Interviewer: Which surface of the target, a bacterial plasmid stabilization protein, does this antibody Fv cover?

Designer: A helix near the N-terminus, a helical stretch near the C-terminus and neighbouring loops. Nothing here is measured: every structure and outcome is a computational prediction.

Interviewer: The target sequence is: MKKVIFLPQAEQEMNQAAIFYDKHRQGLGREFLSMIKKGTDAISINPISYPIQRNGIRRILVGRFPYGIMYCDEEEQIVVIAVMHLHRAPDYWIHRVSEQASEYR

The starting design is: VH: EVQLVESGGGLVKPGGSLKLSCTASGFTFRKYNMSWVRQTPEKRLEWVAFINAKGDITYYPDTVKGRFTISRDNAENTLYLQMSSLKSEDTAIYYCARLRRSIFDYWGLGTTLTVSS VL: DIQMTQSPSSLSASLGGRVTITCKASQDIGKFVAWYQHKPGKGPRLLIHYADKLRPGIPSRFSGSGSGRDYSFSISNLEPEDVATYYCLQSLGPLSFGAGTKLELK

The predicted pose of the binder on its target:
């Protein structure tokens, strides 16, 4: 199982989505985060199972929510580069590719 | 010390072409994403091209997509910008910039492109 | 795409004074804001990242703050070397700058 690491922008998008869903119904944000966790667990087990969207960047759909987890499968880790609402421009996250989460510390 | 040195600017007629170069030193060039950013005569800064460290992922805003091509030679520590179908709106100072944390942490001094009849 | 509305476009202040420049984003950008100083004949210089984190080597009289859509940049104890144009940059989406603020001394 590979370690899954979020870029700060992806974490921000995940948190903002959870806040948005909690405003619609208390507890819905927790359900969203649970589906994110299921997605990251799935890619941790088998990172190559999900379709490449662009040049090695893959997407897993977040169950029951209109979101995808955009990630790169690296040699020793998986990097989540976006938690993307599916109606956004498909490559708004492109400048984040090849960044290392350790440089944000 | 990180250094980025742009070259290749000049005067070009509308519809013409020009290739800019940027030579990098003082860091491991192949490990960093790179960009071109331009400053217009109105002093606005615009992101015009992106290339990842490996060189296999590129991005362009709609204003230049199809006309500009960013590339890199990691063996020569050099970044390029091929510009074609140039317009007067492309007149600017063009900066080579290094990306870290999704922002530009080092910039060159710039090279000037003037597009004029 | 995310737009950054920077104000004012220019300002004039006295040596030793304090100025504040603002940027408003078209959406919540989660503190993914950097501030740059630009002098003619040089490349822009990164001063602040993540809204309020001062780059090593930058004097502490430069500061930033903000959250959500609203961000501020301040210079205290103004010195002659601070004459420059200042820009904000958002980095949550495709990179985009504010229009710039030209700072002059009285």
């Amino acid at each position: 199982m590979k370690k899954v690491i979020f870029l700060p922008q992806a974490e921000q998008e995940m948190n903002q989505a959870a806040i948005f869903y909690d405003k619609h119904r208390q507890g819905l944000g927790r359900e969203f985060l649970s589906m994110i966790k299921k997605g990251t667990d799935a890619i941790s087990i088998n990172p190559i199972s999900y379709p490449i969207q662009r040049n090695g960047i893959r997407r897993i759909l977040v169950g029951r929510f209109p979101y995808g987890i955009m990630y790169c499968d690296e040699e020793e880790q998986i990097v989540v580069i976006a938690v993307m609402h599916l109606h956004r421009a498909p490559d708004y996250w492109i400048h984040r590719v090849s960044e290392q989460a350790s440089e944000y510390r | 010390e990180v250094q980025l040195v742009e070259s290749g600017g000049g005067l070009v007629k509308p519809g013409g072409s020009l290739k800019l170069s940027c030579t990098a030193s003082g860091f491991t060039f192949r490990k960093y994403n790179m960009s071109w950013v331009r400053q217009t005569p109105e002093k606005r800064l615009e992101w015009v091209a992106f290339i990842n460290a490996k060189g296999d992922i590129t991005y362009y805003p709609d204003t230049v997509k199809g006309r500009f091509t960013i590339s890199r030679d990691n063996a020569e520590n050099t970044l390029y910008l091929q510009m074609s179908s140039l317009k007067s709106e492309d007149t600017a100072i063009y900066y080579c910039a290094r990306l870290r944390r999704s922002i530009f942490d080092y910039w060159g001094l710039g090279t000037t492109l003037t597009v004029s009849s | 795409d995310i737009q950054m509305t920077q104000s004012p476009s220019s300002l004039s202040a006295s040596l030793g004074g304090r100025v504040t420049i603002t940027c408003k984003a078209s959406q919540d950008i989660g503190k993914f804001v950097a501030w740059y100083q630009h002098k003619p004949g040089k490349g822009p210089r990164l001063l602040i990242h993540y809204a309020d984190k001062l780059r090593p080597g930058i004097p502490s009289r430069f500061s930033g703050s903000g959250s959500g859509r609203d961000y501020s940049f301040s210079i205290s104890n103004l010195e002659p070397e601070d004459v420059a144009t200042y820009y904000c940059l958002q980095s949550l989406g495709p990179l985009s700058f504010g229009a710039g603020t030209k700072l002059e001394l009285k």

H: and L: mark the heavy and light chains, target residues have no prefix, and numbering runs sequentially along each chain.

The first mutant has leucine in place of H:Phe50, which rests on Ile94 and His95, and lysine in place of H:Arg101, which touches Glu103. Is the binder improved?

Designer: It appears not; predicted binding worsens greatly, and no reliable pose emerges. Losing the ring against His95 may matter, but the edits can't be separated. The starting design remains the baseline, the best so far, on which each mutant is built.

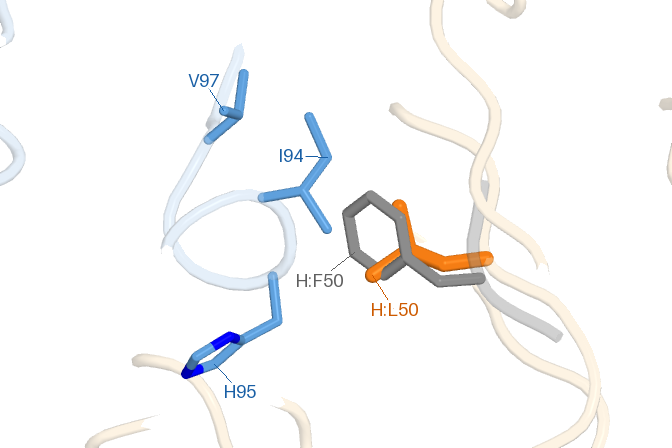
Leucine in place of H:Phe50 near Ile94, His95 and Val97, with the old side chain gray, the new orange and target residues blue. Here and below, any dashes link polar atoms that lie close in one sampled model; a bond that most other predictions lack is treated as absent in the text.

Interviewer: Is binding preserved with serine in place of L:Gly30, which grazes Gln12?

Designer: No, it's predicted to fall sharply, with no convincing placement on the target. So faint a contact can't explain that; perhaps the loop needs glycine's backbone freedom.

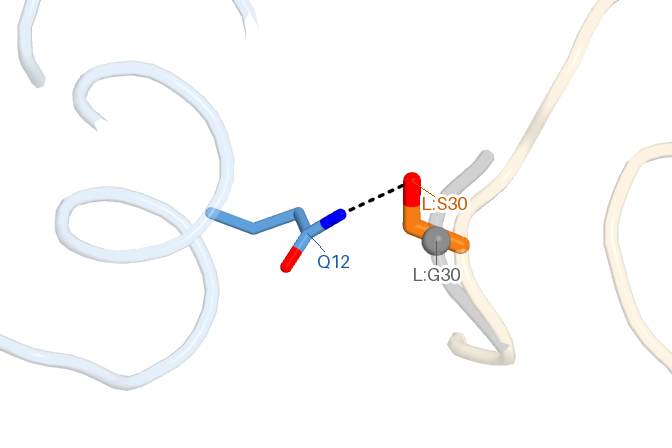
Serine in place of L:Gly30, near Gln12.

Interviewer: Take leucine in place of L:Phe32, which covers Pro8, Gln9 and Gln12, and asparagine in place of L:Ser91, which has a backbone hydrogen bond to His95. A step backward?

Designer: No, a large predicted step forward, and both edits enter the baseline. L:Leu32 keeps Pro8 and Gln9, L:Asn91 adds a backbone hydrogen bond to Gln9, and L:Asp28 and L:Leu92 now engage Gln12. The light chain may sit closer to this helix, though neither edit can take sole credit.

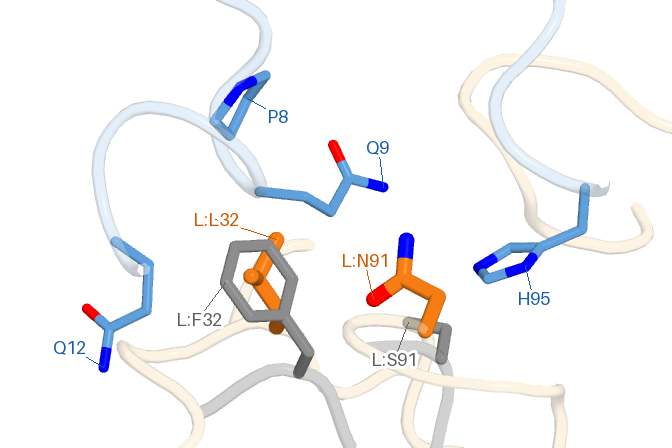
Leucine in place of L:Phe32 and asparagine in place of L:Ser91, with Pro8, Gln9, Gln12 and His95.

Interviewer: H:Ser102 now hydrogen-bonds to the His95 backbone. How does asparagine in its place affect the bound state?

Designer: The modelled complex is strongly destabilised. Asparagine presses against His95 and Arg96 without that bond, suggesting that a small hydroxyl fits where a longer amide cannot.

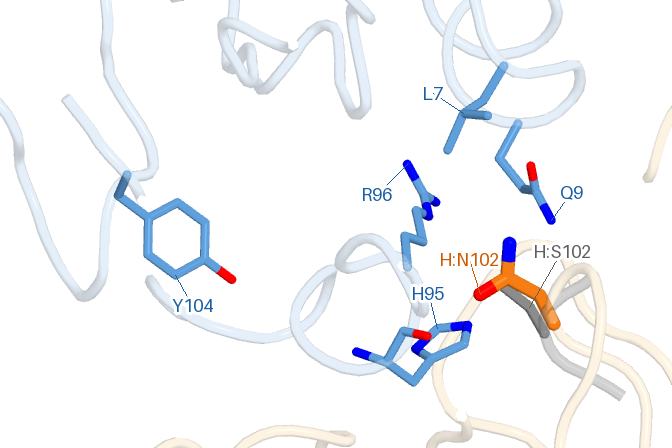
Asparagine in place of H:Ser102, near Gln9, His95 and Arg96.

Interviewer: L:Asn91 bonds with Gln9 and His95, while L:Leu92 lies on Gln9 and Gln12 and has a backbone bond to Arg96. Does serine in place of L:Asn91, with phenylalanine in place of L:Leu92, reduce binding?

Designer: Yes, predicted binding drops steeply. The ring reaches Glu13 and Gln16, but L:Ser91 lacks the His95 bond, and the heavy chain loses hydrogen bonds to Arg54 and Asn55. Bulk on one side may tilt the other away.

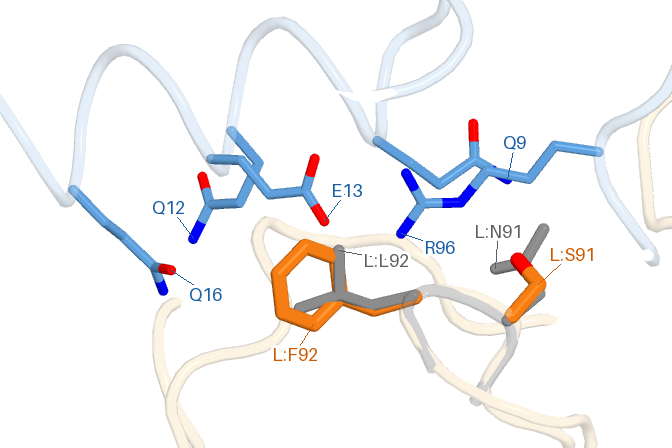
Serine in place of L:Asn91 and phenylalanine in place of L:Leu92, with Gln9, Gln12, Glu13, Gln16 and Arg96.

Interviewer: Is the binder improved by alanine in place of L:Pro94, which sits against Tyr92?

Designer: It appears so in the prediction, and alanine joins the baseline. It only brushes Tyr92 and His95, but H:Ser102 gains packing and another hydrogen bond with His95, and L:Leu32 reaches Gln12. Removing proline's constraint probably lets the neighbours settle.

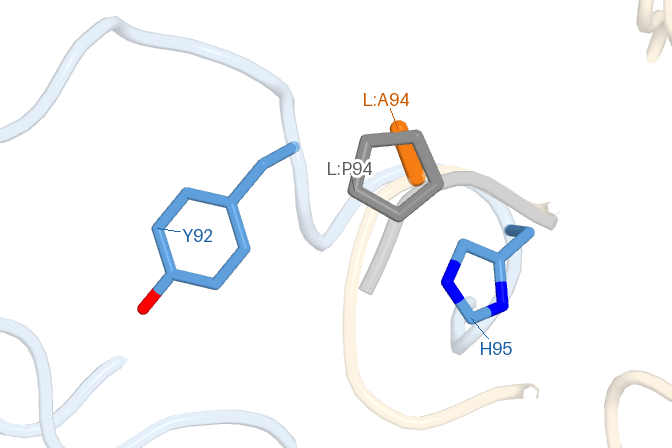
Alanine in place of L:Pro94, beside Tyr92 and His95.

Interviewer: Next come asparagine in place of H:Tyr59, which lies against Asp91 and Ile94, and tyrosine in place of L:Gly30, at the edge of Gln12. Is binding preserved?

Designer: No, it's expected to be much reduced, and no dependable pose is found. Replacing that glycine already hurts on its own, so this says little about H:Tyr59.

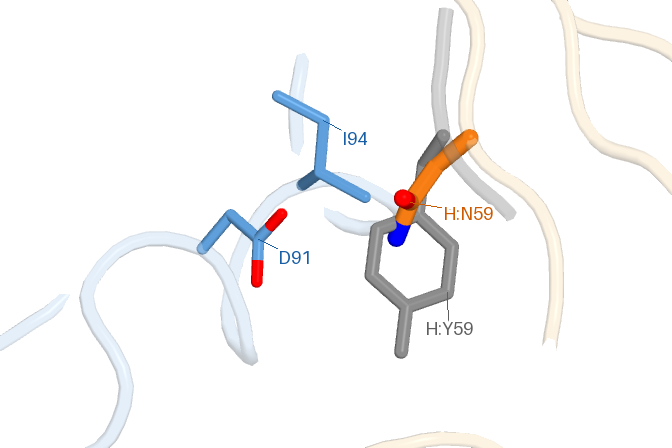
Asparagine in place of H:Tyr59, near Asp91 and Ile94.

Interviewer: What about arginine in place of H:Ser102, the partner of His95, with phenylalanine in place of L:Leu32, on Pro8, Gln9 and Gln12? A step backward?

Designer: Yes, computed binding is far worse. Arginine touches Leu7, His95 and Arg96, but bonds to the Arg96 backbone instead of His95. Phenylalanine keeps leucine's contacts, while L:Asp28 and L:Leu92 loosen their hold on Gln12. Either larger side chain could be crowding the interface.

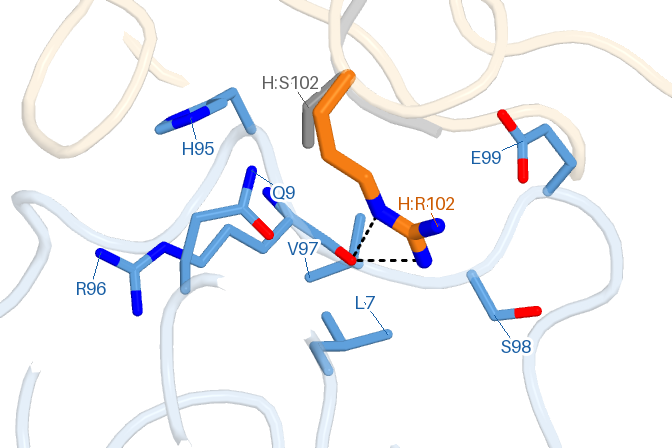
Arginine in place of H:Ser102, near Leu7, His95 and Arg96.

Interviewer: H:Ser102 and L:Leu95 both touch His95. How would you characterise glutamate in place of the serine and phenylalanine in place of the leucine?

Designer: The predicted bound state is greatly destabilised. Both still touch His95, but glutamate bonds only to its side chain, missing the backbone. H:Trp47 loses His95, and H:Phe50 loses Ile94. The histidine's pocket seems to have little spare room.

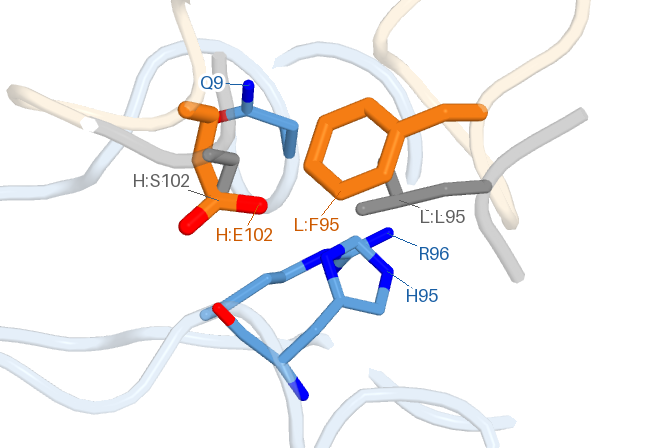
Glutamate in place of H:Ser102 and phenylalanine in place of L:Leu95, with Gln9, His95 and Arg96.

Interviewer: Does threonine in place of L:Gly93, whose backbone hydrogen-bonds to His95, reduce binding?

Designer: Yes, the prediction is weaker. The bond survives and threonine meets Tyr92, though H:Asn33 slips off Glu99. A branched side chain may strain this turn.

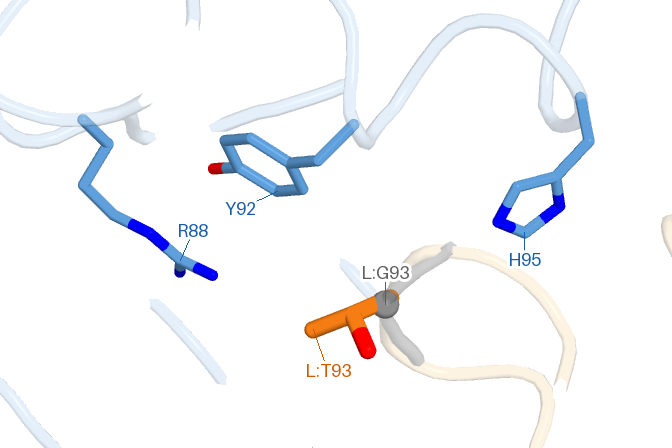
Threonine in place of L:Gly93, near Arg88, Tyr92 and His95.

Interviewer: Is the design improved by proline in place of L:Leu92, which contacts Gln9, Gln12 and Arg96?

Designer: It appears not; modelled binding suffers badly. The Arg96 backbone bond remains, but packing on both glutamines goes, as do the L:Asn91 bond to Gln9 and H:Ser102 packing on His95. Proline is probably too short and rigid here.

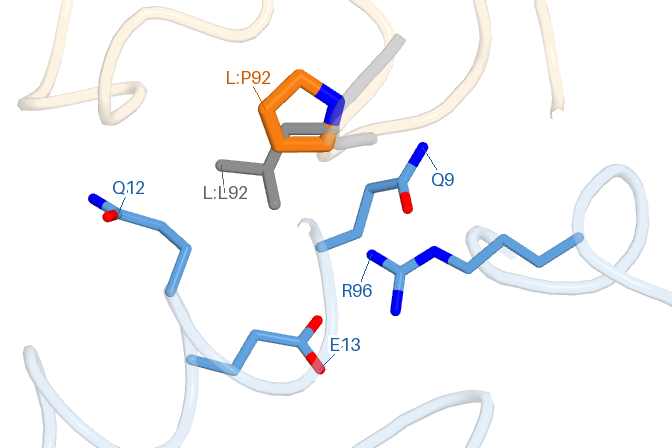
Proline in place of L:Leu92, with Gln9, Gln12, Glu13 and Arg96.

Interviewer: Is binding preserved with methionine in place of H:Ala53, which skims Glu99, and phenylalanine in place of L:Leu92, on those same glutamines?

Designer: No, predicted binding is far lower. Methionine meets Ser98 and the ring again extends to Glu13 and Gln16, while the L:Asp28 backbone bond shifts from Gln12 to Gln16. Both mutants with this phenylalanine fare poorly, which casts suspicion on it, although it never appears alone.

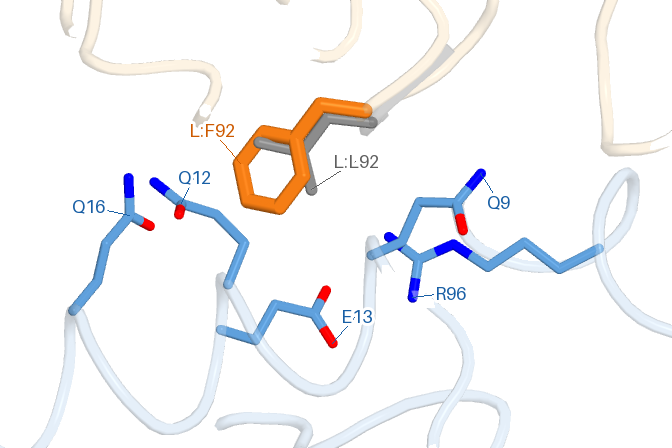
Phenylalanine in place of L:Leu92, along Gln9, Gln12, Glu13 and Gln16.

Interviewer: H:Asn33 bonds to the Val97 backbone and touches Glu99, and L:Ile29 just reaches Gln12. Would arginine in place of H:Asn33 and tyrosine in place of L:Ile29 be a step backward?

Designer: Yes, a large one in the prediction, with no trustworthy pose. Arginine may overshoot the Val97 backbone, or tyrosine may distort its loop; there are no contacts to decide.

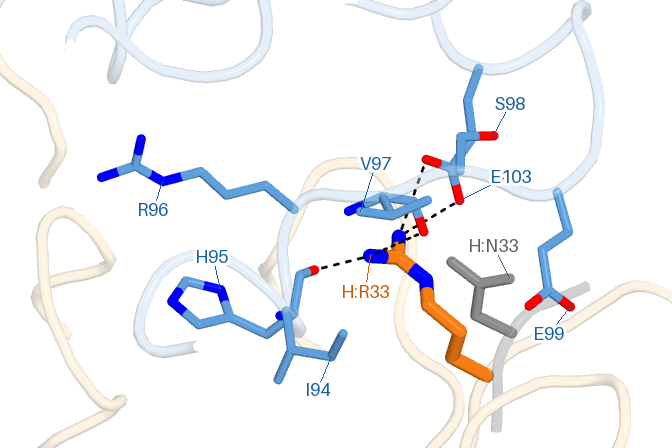
Arginine in place of H:Asn33, near His95, Val97 and Glu99.

Interviewer: Consider lysine in place of H:Arg101, now making a backbone bond with Glu99, and tyrosine in place of L:Ala94, lightly touching Tyr92 and His95. What happens to the bound state?

Designer: It is predicted to be stabilised, and both edits join the baseline. Tyrosine lies across Ala89, Asp91 and Tyr92 and hydrogen-bonds to Asp91, while lysine merely grazes Gln9. A ring tipped with a hydroxyl suits that partly acidic patch and is the likelier contributor, though it isn't isolated.

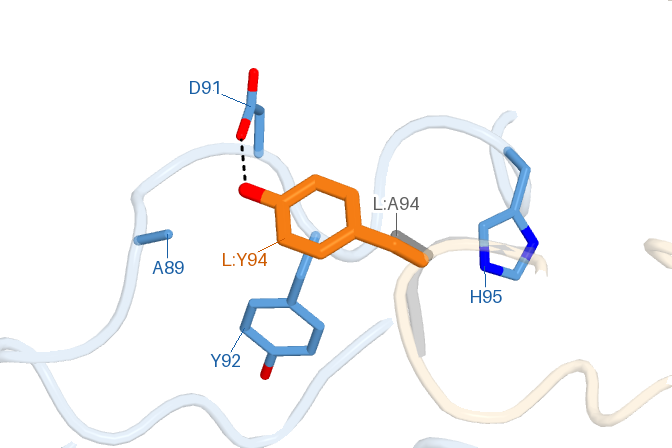
Tyrosine in place of L:Ala94, with Ala89, Asp91, Tyr92 and His95.

Interviewer: Does lysine in place of that L:Tyr94, with alanine in place of H:Thr58, which hardly touches Arg54, reduce binding?

Designer: Yes, computed binding declines. H:Ala58 gains a backbone bond to Arg54, but lysine keeps only Tyr92 and, despite its charge, doesn't pair with Asp91. That points toward tyrosine's value, with the other edit as a caveat.

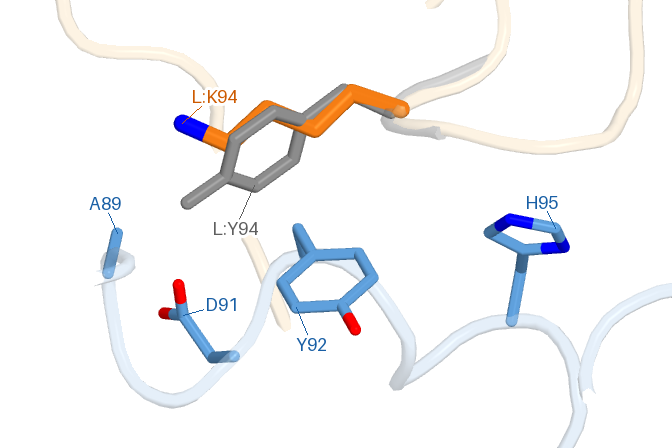
Lysine in place of L:Tyr94, near Ala89, Asp91 and Tyr92.

Interviewer: Is the binder improved by valine in place of L:Leu32, which spans Pro8, Gln9 and Gln12?

Designer: It appears not; predicted binding worsens. Valine loses Gln12, presumably being too short, and new contact between L:Tyr50 and Pro8 doesn't compensate.

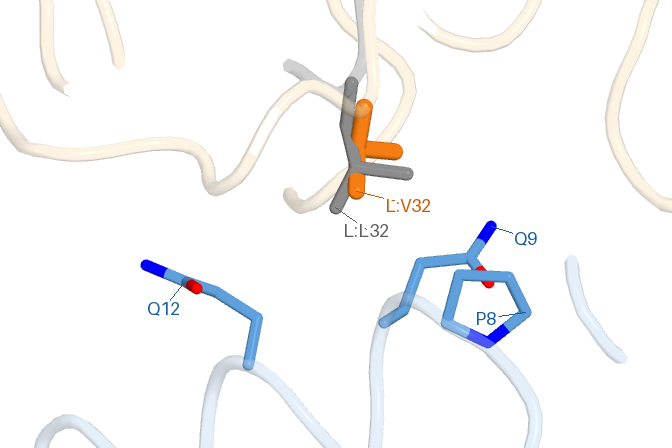
Valine in place of L:Leu32, facing Pro8, Gln9 and Gln12.

Interviewer: L:Asp28 hydrogen-bonds to Gln12 and leans on Gln16. Is binding preserved with asparagine in its place?

Designer: Yes, essentially preserved in the prediction, so the baseline keeps aspartate. Asparagine makes the same contacts, suggesting that shape and hydrogen bonding matter more than charge here.

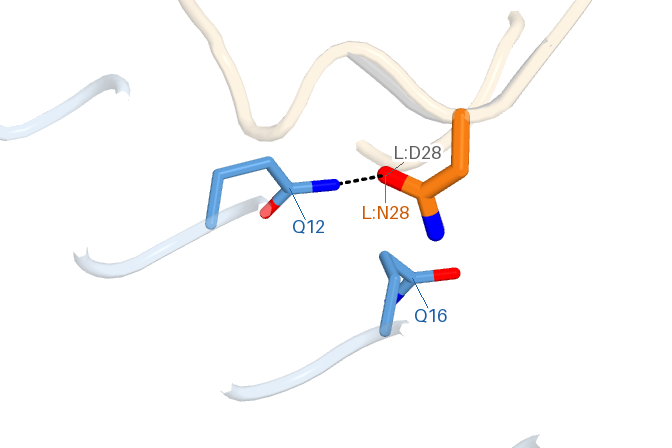
Asparagine in place of L:Asp28, beside Gln12 and Gln16.

Interviewer: Which design comes out best?

Designer: The one carrying L:Leu32, L:Asn91, L:Tyr94 and H:Lys101. It is predicted to bind far better than the start, with a confidently modelled interface.

Its sequence is: VH: EVQLVESGGGLVKPGGSLKLSCTASGFTFRKYNMSWVRQTPEKRLEWVAFINAKGDITYYPDTVKGRFTISRDNAENTLYLQMSSLKSEDTAIYYCARLRKSIFDYWGLGTTLTVSS VL: DIQMTQSPSSLSASLGGRVTITCKASQDIGKLVAWYQHKPGKGPRLLIHYADKLRPGIPSRFSGSGSGRDYSFSISNLEPEDVATYYCLQNLGYLSFGAGTKLELK

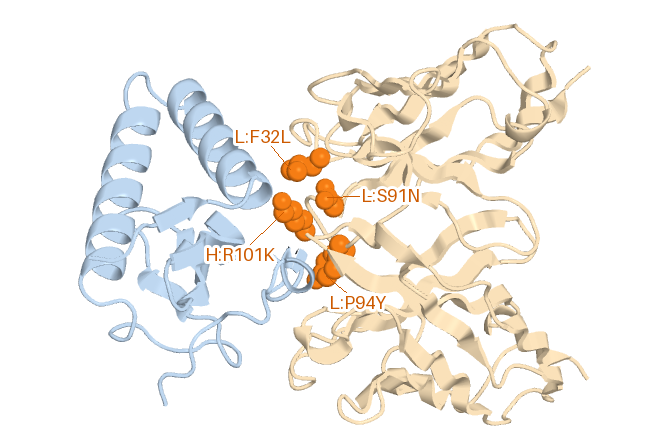
The whole final complex, target pale blue and binder pale orange, with side chains that differ from the start as orange spheres.

Interviewer: So what does this target want from a binder?

Designer: The predictions favor a close fit around His95: small, polar H:Ser102, backbone bonding from L:Gly93, and packing from H:Trp47, H:Phe50 and L:Leu95. Nearby, H:Asn33 holds the Val97 backbone, H:Ile57 and H:Tyr59 cover Ile94, H:Asp56 meets Asn55, and L:Tyr94 offers Asp91 a ring and a hydroxyl.

Along Pro8, Gln9 and Gln12, they favor the mid-sized L:Leu32 and L:Leu92, supported by L:Asn91 and by aspartate or asparagine at L:28. They argue against enlarging H:Ser102, replacing L:Gly30 or L:Gly93, shortening L:Leu32, and putting proline at L:92 or L:94. Phenylalanine at L:92 is also suspect, since its extra contacts come with losses elsewhere.